The target is an HPt domain-containing protein from Azonexaceae.

Target sequence: MSVPHSLDGFDVMGAVERMLGQPLLWWQAVGLFVEHYADWEQSWRGTIGDDAEERKRVHAIRSAAANVGAGRLAETAGALEDLLLGRLAGGQSVVPEDLRQRLGNDFRESWQAAATAWKENRLGPGGSA

Starting minibinder: ISRRRFRRLFRRILEDYVRGGGDDEALERAILDLYREEASGLTPDEFSYASLRVIFEYVDEGDPPASGLDVMGAARLALLKVYRAIEA

Predicted complex (target, then binder):
Amino acid sequence: MSVPHSLDGFDVMGAVERMLGQPLLWWQAVGLFVEHYADWEQSWRGTIGDDAEERKRVHAIRSAAANVGAGRLAETAGALEDLLLGRLAGGQSVVPEDLRQRLGNDFRESWQAAATAWKENRLGPGGSA
Amino acid sequence: ISRRRFRRLFRRILEDYVRGGGDDEALERAILDLYREEASGLTPDEFSYASLRVIFEYVDEGDPPASGLDVMGAARLALLKVYRAIEA
């Protein structure tokens, strides 16, 4: 089975290396990223105003992005998560509006790149099914 | 094994890992035992996909551990070790 060697916005070699050199398992994780997070942006935006709920959504995408190698998305989500954690600890920091805009943009770019690649490369044992 | 039962059993394994303070060897053994006792009818690729799905769902749905424990990273590594063992 052929697995992509590159994907825009992803550190494919680093992600595969973290999968003990198993590209198929990395590719399965990409497929799950596409499937599970198709509506993540809408879900996340619905939590804005509730720092604890927003932090949960942002943590989830931070973890998933890091796991599949979407480094910029993980970095932007991490910045927002850190601010939300500070606010939950009683800090008075304000979340910059452009940080949330950047997170939305990074999510859409990463998710769309992964979704396009997954659709075009439905190659795994269960890819066509 | 049904998808609902698999999800329930695997989530219990992850919850035990968090409650136990991050015992990686226990996590690996529990995942291998789940395969052997409940899911040996799945191919290794089917088992890995079903397991990754639950791991993603668990992290997406749950509160992050206060300890800073990297559940997704640890569960992924344990699953990869089990995958090697059952593939052979």
């Amino acid at each position: 089975m052929s697995v992509p060697h590159s994907l825009d916005g992803f550190d494919v070699m680093g992600a595969v290396e973290r999968m003990l050199g198993q590209p198929l398992l990395w590719w399965q994780a990409v497929g799950l990223f596409v499937e599970h997070y198709a509506d993540w942006e809408q879900s996340w935006r619905g939590t804005i105003g509730d720092d604890a709920e927003e932090r949960k959504r942002v943590h989830a995408i931070r973890s998933a992005a890091a796991n599949v190698g979407a480094g910029r998305l993980a970095e932007t989500a991490g910045a927002l998560e850190d601010l939300l954690l500070g606010r939950l600890a009683g800090g008075q920091s304000v979340v910059p509006e452009d940080l949330r805009q950047r997170l939305g943009n990074d999510f859409r770019e990463s998710w769309q790149a992964a979704a396009t690649a997954w659709k075009e490369n439905r190659l795994g044992p269960g890819g066509s099914a | 094994i049904s998808r609902r039962r698999f999800r329930r059993l695997f989530r219990r394994i992850l919850e035990d890992y968090v409650r136990g303070g991050g015992d990686d060897e226990a996590l690996e053994r529990a995942i291998l035992d789940l395969y052997r006792e409940e899911a040996s009818g799945l191919t290794p690729d089917e088992f890995s996909y079903a397991s990754l799905r639950v791991i993603f769902e668990y992290v997406d749905e749950g509160d992050p551990p206060a300890s800073g424990l990297d559940v997704m990273g640890a569960a992924r590594l344990a699953l990869l070790k089990v995958y090697r063992a059952i593939e052979a």

Every structure and binding outcome here is a computational prediction, not a laboratory measurement.

## Arg53Asp/Glu57Thr

What does Arg53Asp/Glu57Thr do on the binder's third helix? It is computed to be neutral, so the starting design remains the incumbent. Asp53 still touches target Leu32 but trades arginine's salt bridge with target Glu35 for a hydrogen bond to His36. The shorter Thr57 only grazes that histidine. The salt bridge appears replaceable.

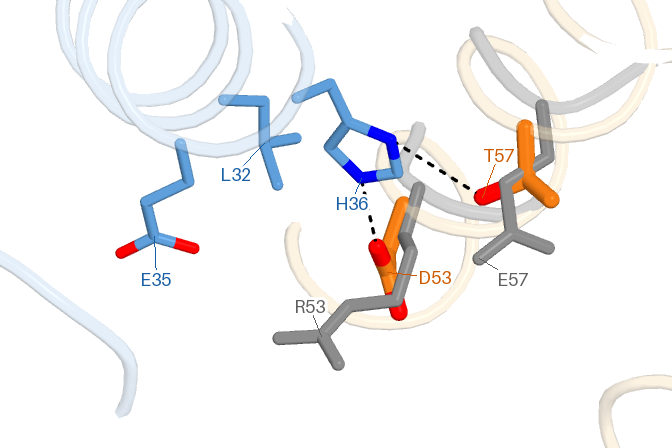
Arg53Asp/Glu57Thr beside target Leu32, Glu35 and His36, with old side chains gray, new ones orange and target residues blue. These views use one predicted model apiece and draw its polar contacts as dashes; the text goes by what most predictions agree on, which may be fewer bonds.

## Phe56Val/Asp63Tyr

How does Phe56Val/Asp63Tyr fare? The pair is computed to be unfavorable. It removes a helix 3 ring that lies against target Ala29, Leu32 and Tyr37, along with a loop charge paired with target Lys56. No reliable binding arrangement emerges, and either loss could be responsible.

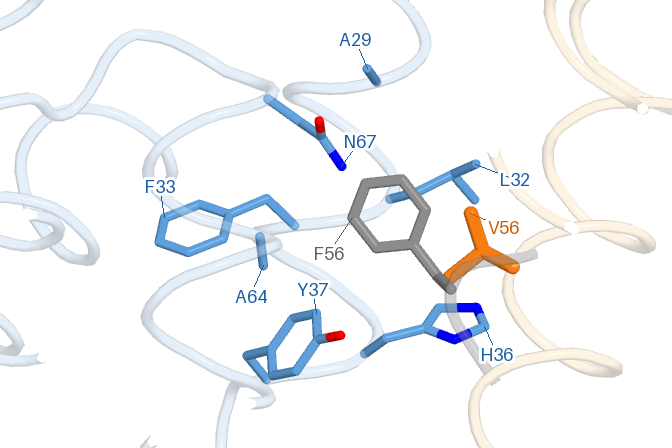
Phe56Val near target Ala29, Leu32 and Tyr37.

## Glu57Asp/Met72Gln

What about Glu57Asp/Met72Gln? The computed effect is unfavorable, and the binder's placement becomes uncertain. In the incumbent, Glu57 rests against target His36, while Met72 on helix 4 meets target Ser63, Ala64 and Asn67. Aspartate has less reach, and polar glutamine may replace methionine's greasy surface poorly.

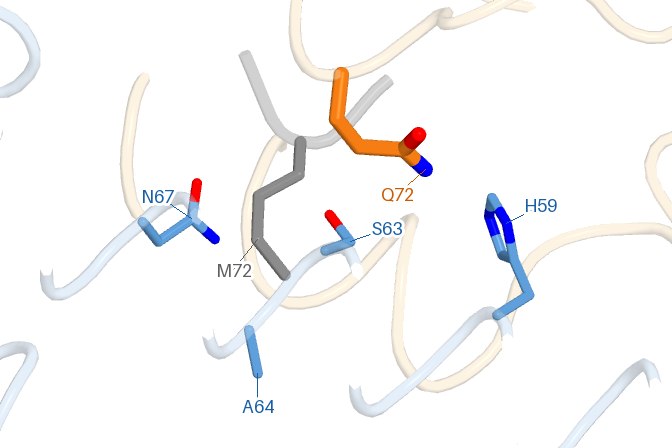
Met72Gln beside target Ser63, Ala64 and Asn67.

## Tyr49Phe/Phe56His

What follows from changing two helix 3 rings with Tyr49Phe/Phe56His? This design is computed to be unfavorable, with no dependable model of the complex. Phe49 lacks the hydroxyl that bonds to target Glu35, and His56 is a more polar partner for target Leu32 and Tyr37. Their effects cannot be separated.

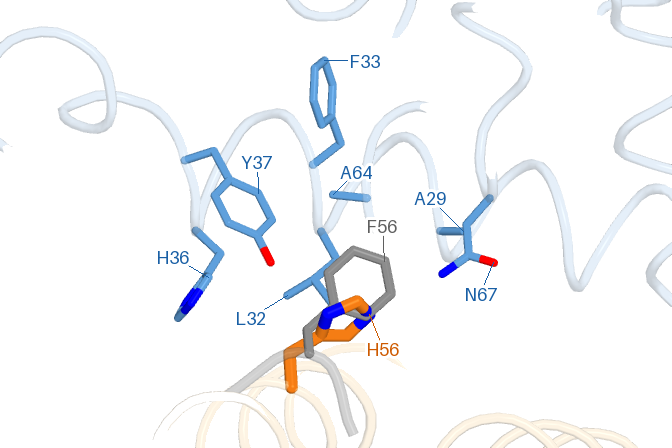
Phe56His near target Leu32, His36 and Tyr37.

## Val59Thr/Gly62Glu

Where does Val59Thr/Gly62Glu leave the design? It comes out neutral, and the incumbent stays. Val59, late in helix 3, only brushes target Ala60 and Ser63, and threonine brushes just the latter. Loop position 62 has no lasting contact either way. Binder Asp60 and Leu77 lose their packing on target Ala60 and Leu20, respectively, at no evident cost.

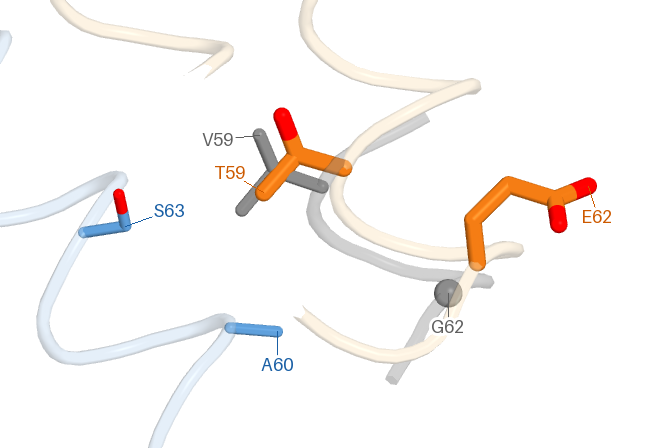
Val59Thr/Gly62Glu with target Ala60 and Ser63.

## Tyr49Ile/Pro64Thr

How does the binder respond to Tyr49Ile/Pro64Thr? The mutations are computed to be unfavorable, and the new contacts are unresolved. Isoleucine lacks the ring that lies against target Gln28 and Leu32 and the hydroxyl that reaches Glu35. Replacing Pro64, which touches target Arg55 and His59, may also loosen the binder's loop.

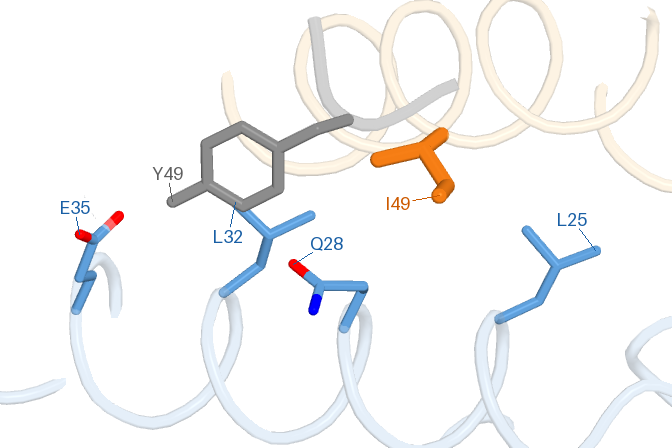
Tyr49Ile beside target Gln28, Leu32 and Glu35.

## Phe56Trp/Asp60Asn

What happens with Phe56Trp/Asp60Asn? Its computed outcome is unfavorable. Tryptophan may be too bulky for the space beside target Leu32 and Tyr37, while asparagine removes a charge next to target Ala60. Without a trustworthy bound structure, crowding remains a guess.

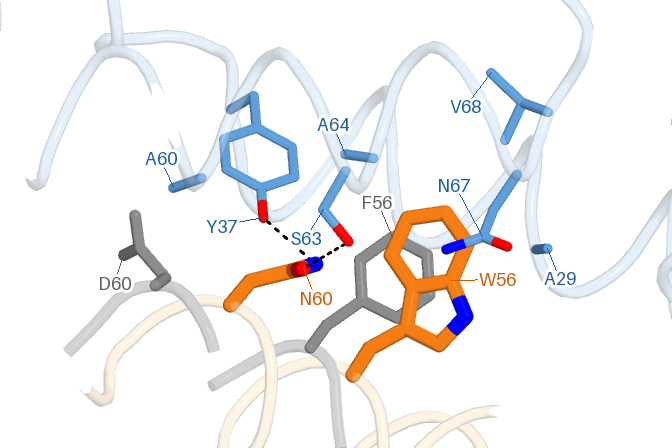
Phe56Trp/Asp60Asn near target Ala29, Tyr37 and Ala60.

## Phe56Lys/Leu80Pro

And Phe56Lys/Leu80Pro? It is computed to be unfavorable, with no clear docking position. Lysine brings a charge to the largely hydrophobic site of Phe56. Proline replaces a leucine touching target Met19, Leu20 and Leu25, and may distort helix 4 because it cannot donate a backbone hydrogen bond.

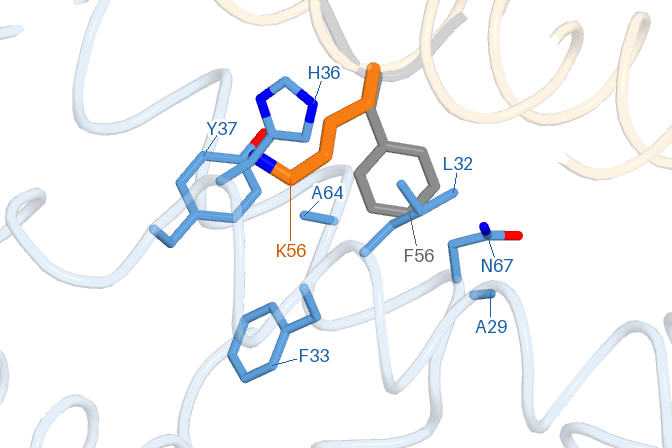
Phe56Lys laid onto the earlier design's pose, near target Ala29, Leu32 and Tyr37.

## Leu52Arg/Val59Leu

What comes of Leu52Arg/Val59Leu on helix 3? The computed result is unfavorable, and the binder cannot be placed reliably. Arginine puts a long, charged side chain where Leu52 meets target Leu32, plausibly spoiling a hydrophobic contact. Leu59 adds bulk where valine only skims the target.

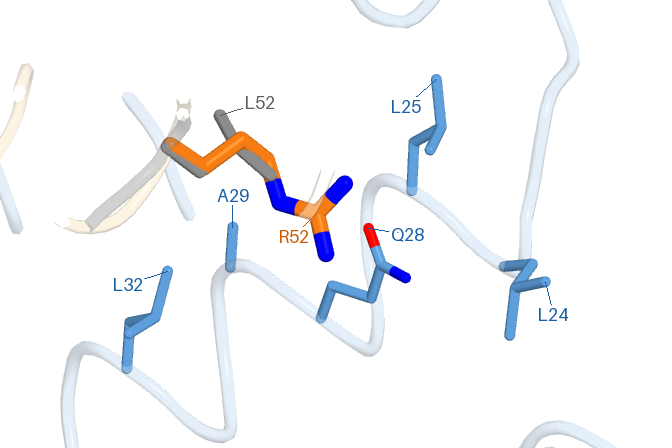
Leu52Arg laid onto the earlier design's pose, beside target Gln28, Ala29 and Leu32.

## Asp60Ser/Leu80Ala

What is the effect of Asp60Ser/Leu80Ala? It is computed to be strongly favorable, and this design becomes the incumbent. Ser60 sits against target Tyr37, whereas aspartate touched Ala60. Binder Ala80 gives up target Leu25, keeps Met19 and Leu20, and adds a backbone hydrogen bond with Gln22.

Elsewhere, binder Tyr49 gains a backbone hydrogen bond with target Gln28, and Lys81 reaches target Leu20. Less bulk at 80 or the loss of charge at 60 may let the helices seat better, though neither mutation is tested alone.

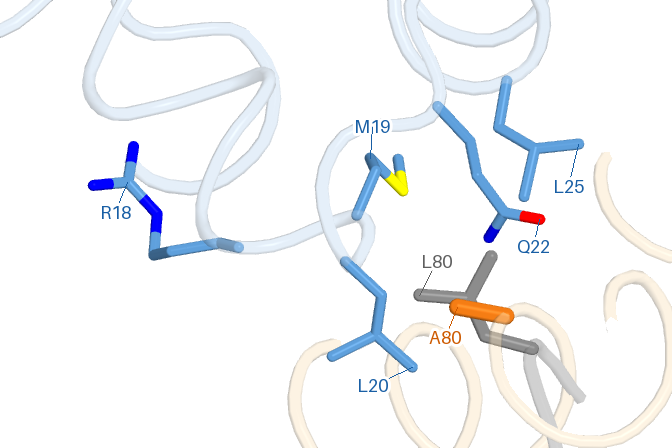
Leu80Ala beside target Met19, Leu20, Gln22 and Leu25.

## Ser60Leu/Pro64Trp

How does Ser60Leu/Pro64Trp compare with the new incumbent? It is computed to be neutral and is not kept. Leu60 still touches target Tyr37, while Trp64 retains target His59 but loses Arg55 and Lys56. Binder Arg53 and Glu57 gain contacts with target His36, perhaps offsetting these losses and a broken salt bridge to target Glu35.

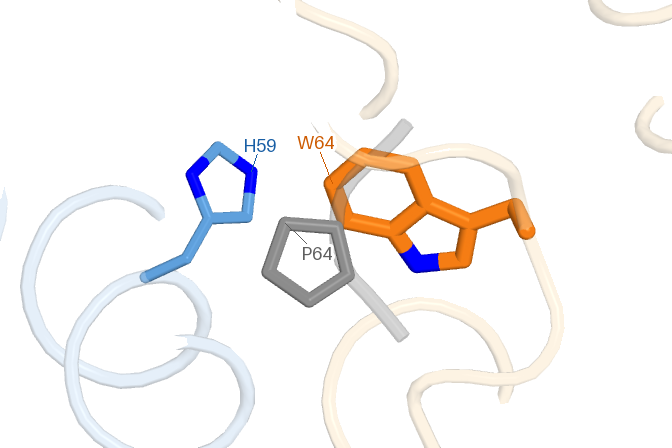
Pro64Trp beside target His59, with the old binder laid onto the new pose.

## Tyr49Met/Ala80Asn

What does Tyr49Met/Ala80Asn bring? The computed change is strongly unfavorable. Met49 still touches target Gln28 but loses Leu32 and the hydrogen bonds with Gln28 and Glu35. Asn80 bonds to the backbone of target Arg18 and keeps Leu20, but leaves Met19 and Gln22. Binder Asp45 and Ser48 also lose their contacts, suggesting that this end of helix 3 lifts away.

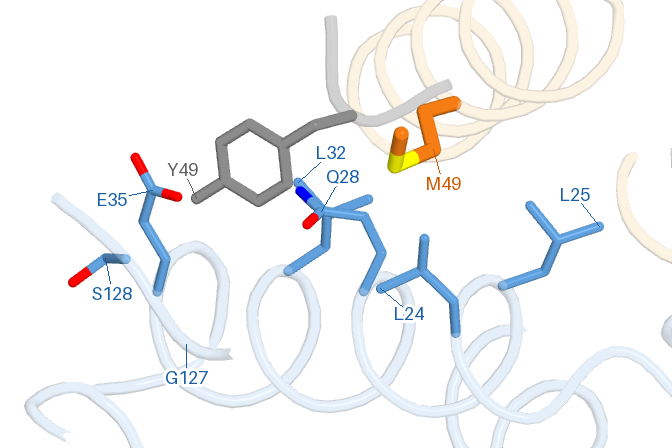
Tyr49Met near target Gln28, Leu32 and Glu35.

## Asp45Glu/Phe56Ile

Where does Asp45Glu/Phe56Ile land? It is computed to be favorable, and both mutations carry forward. Glu45, early in helix 3, preserves aspartate's contacts with target Leu24 and Gln28. Ile56 keeps target Leu32, His36 and Tyr37 while giving up Ala29 and Phe33.

Binder Ser60 gains a hydrogen bond to target His36, but Met72 and Arg76 on helix 4 shed some contacts. These changes do not clearly explain the improvement.

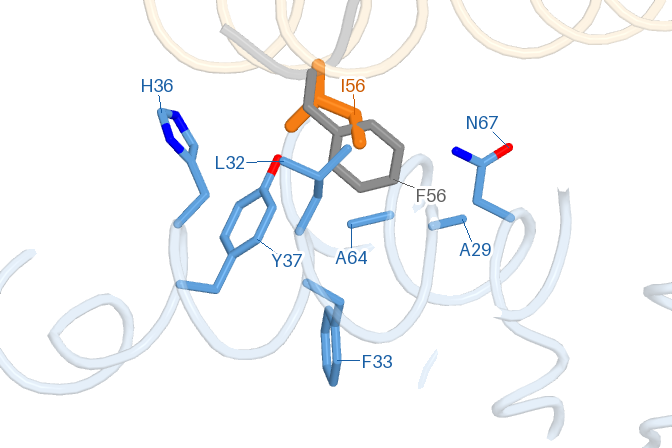
Phe56Ile beside target Leu32, His36 and Tyr37.

## Arg53Pro/Asp63Pro

What do the two prolines of Arg53Pro/Asp63Pro do? They are computed to be strongly unfavorable, leaving no credible bound arrangement. Salt bridges to target Glu35 and Lys56 are both removed. Since aspartate is tolerated at 53 in an earlier design, a distorted helix 3 or the altered loop seems a likelier cause than the loss of arginine.

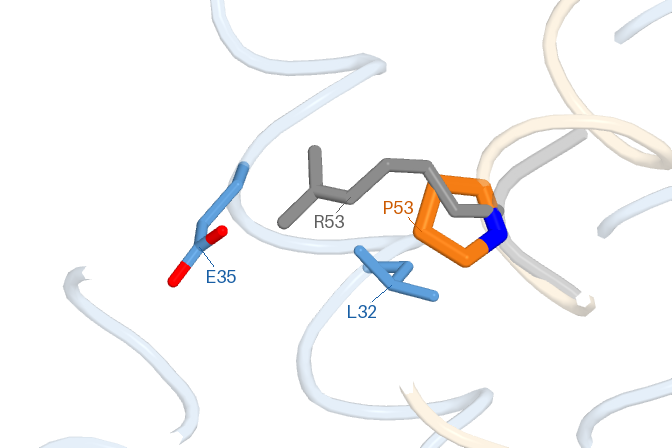
Arg53Pro near target Leu32 and Glu35.

## Glu61Asp/Arg84Ile

How does Glu61Asp/Arg84Ile turn out? The computed effect is neutral, so the incumbent stands. At the end of helix 3, Asp61 grazes target His36, where glutamate had no stable contact. On helix 4, Ile84 meets target Leu20 and Gln22 more fully than arginine, but Ala80 loses its backbone hydrogen bond with that glutamine, possibly canceling the gain.

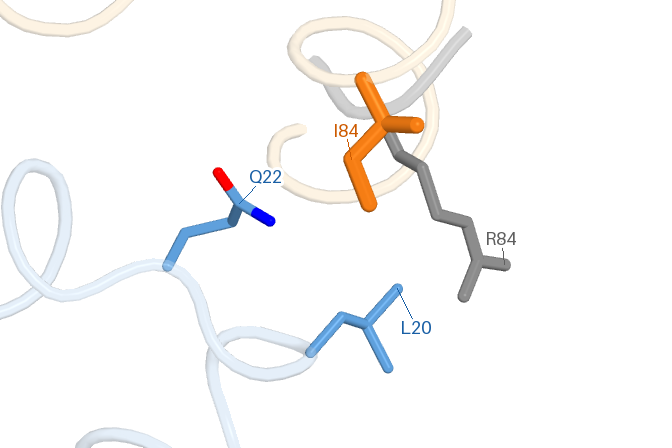
Arg84Ile beside target Leu20 and Gln22.

## Tyr49Arg/Arg53Trp

What if ring and charge trade places through Tyr49Arg/Arg53Trp? The swap is computed to be strongly unfavorable. Arg49 takes over the salt bridge with target Glu35, and Trp53 lies against target Leu32 and His36. However, tyrosine's contacts with target Gln28 and Leu32 disappear, and the new interactions apparently cannot compensate.

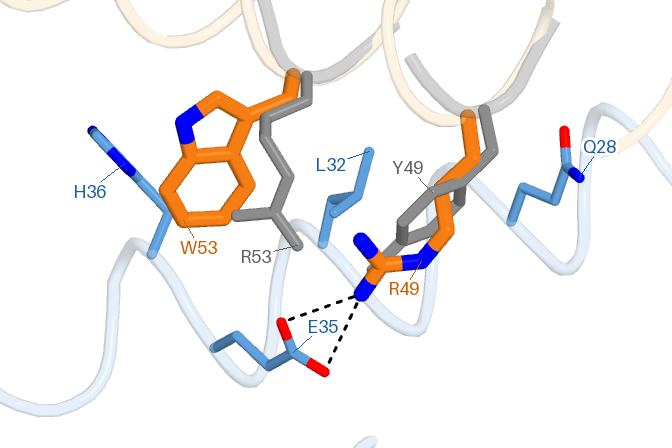
Tyr49Arg/Arg53Trp with target Gln28, Leu32, Glu35 and His36.

## Gly62Thr/Arg76Ile

What results from Gly62Thr/Arg76Ile? The pair is computed to be favorable and is kept. Arg76 on helix 4 hydrogen-bonds to target Asn67 but sits near the like charge of target Arg18. Isoleucine packs against target Met19 and Asn67, plausibly relieving that repulsion. Thr62 only brushes target Lys56, though it may contribute. Binder Ser60 also gains a hydrogen bond to target Tyr37, and Met72 regains target Ala64.

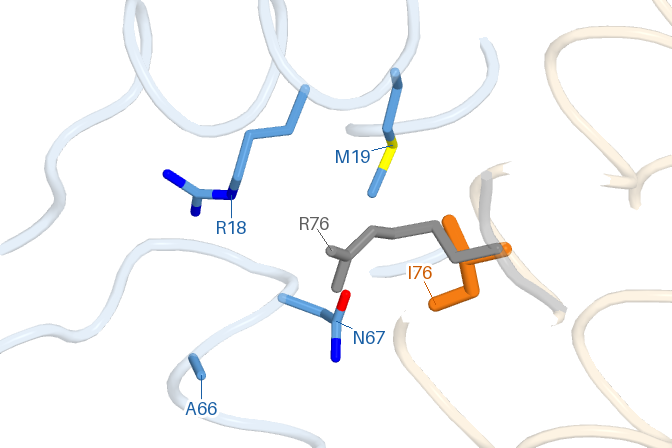
Arg76Ile beside target Arg18, Met19 and Asn67.

## What the predictions favor

The best design overall carries Asp45Glu/Phe56Ile/Asp60Ser/Gly62Thr/Arg76Ile/Leu80Ala. It is computed to be far more favorable than the start, with a confidently predicted interface.

Final sequence: ISRRRFRRLFRRILEDYVRGGGDDEALERAILDLYREEASGLTPEEFSYASLRVIIEYVSETDPPASGLDVMGAAILALAKVYRAIEA

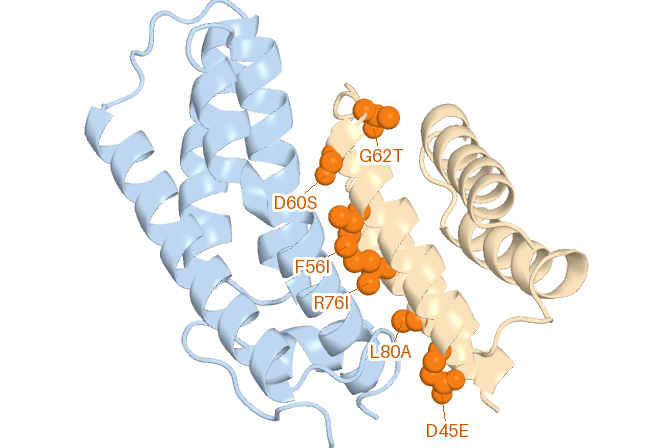
The final complex, with the target pale blue, the binder pale orange and side chains that differ from the start as orange spheres.

On binder helix 3, the predictions favor tyrosine at 49, against target Gln28, Leu32 and Glu35, and leucine at 52. Position 56 suits a hydrophobic residue facing target Leu32, His36 and Tyr37: isoleucine and phenylalanine serve, while designs with valine, histidine, tryptophan or lysine fall behind. Serine at 60 offers hydrogen bonds to target His36 and Tyr37, although leucine is tolerated.

In the loop and helix 4, they favor Pro64 near target His59, Met72 against target Ser63, Ala64 and Asn67, uncharged Ile76 in place of an arginine near target Arg18, and small Ala80 beside target Met19 and Leu20. They disfavor replacing Tyr49, adding positive charge at 52 or 56, and putting proline within either helix. Because every mutation comes paired with another, each of these preferences remains an inference.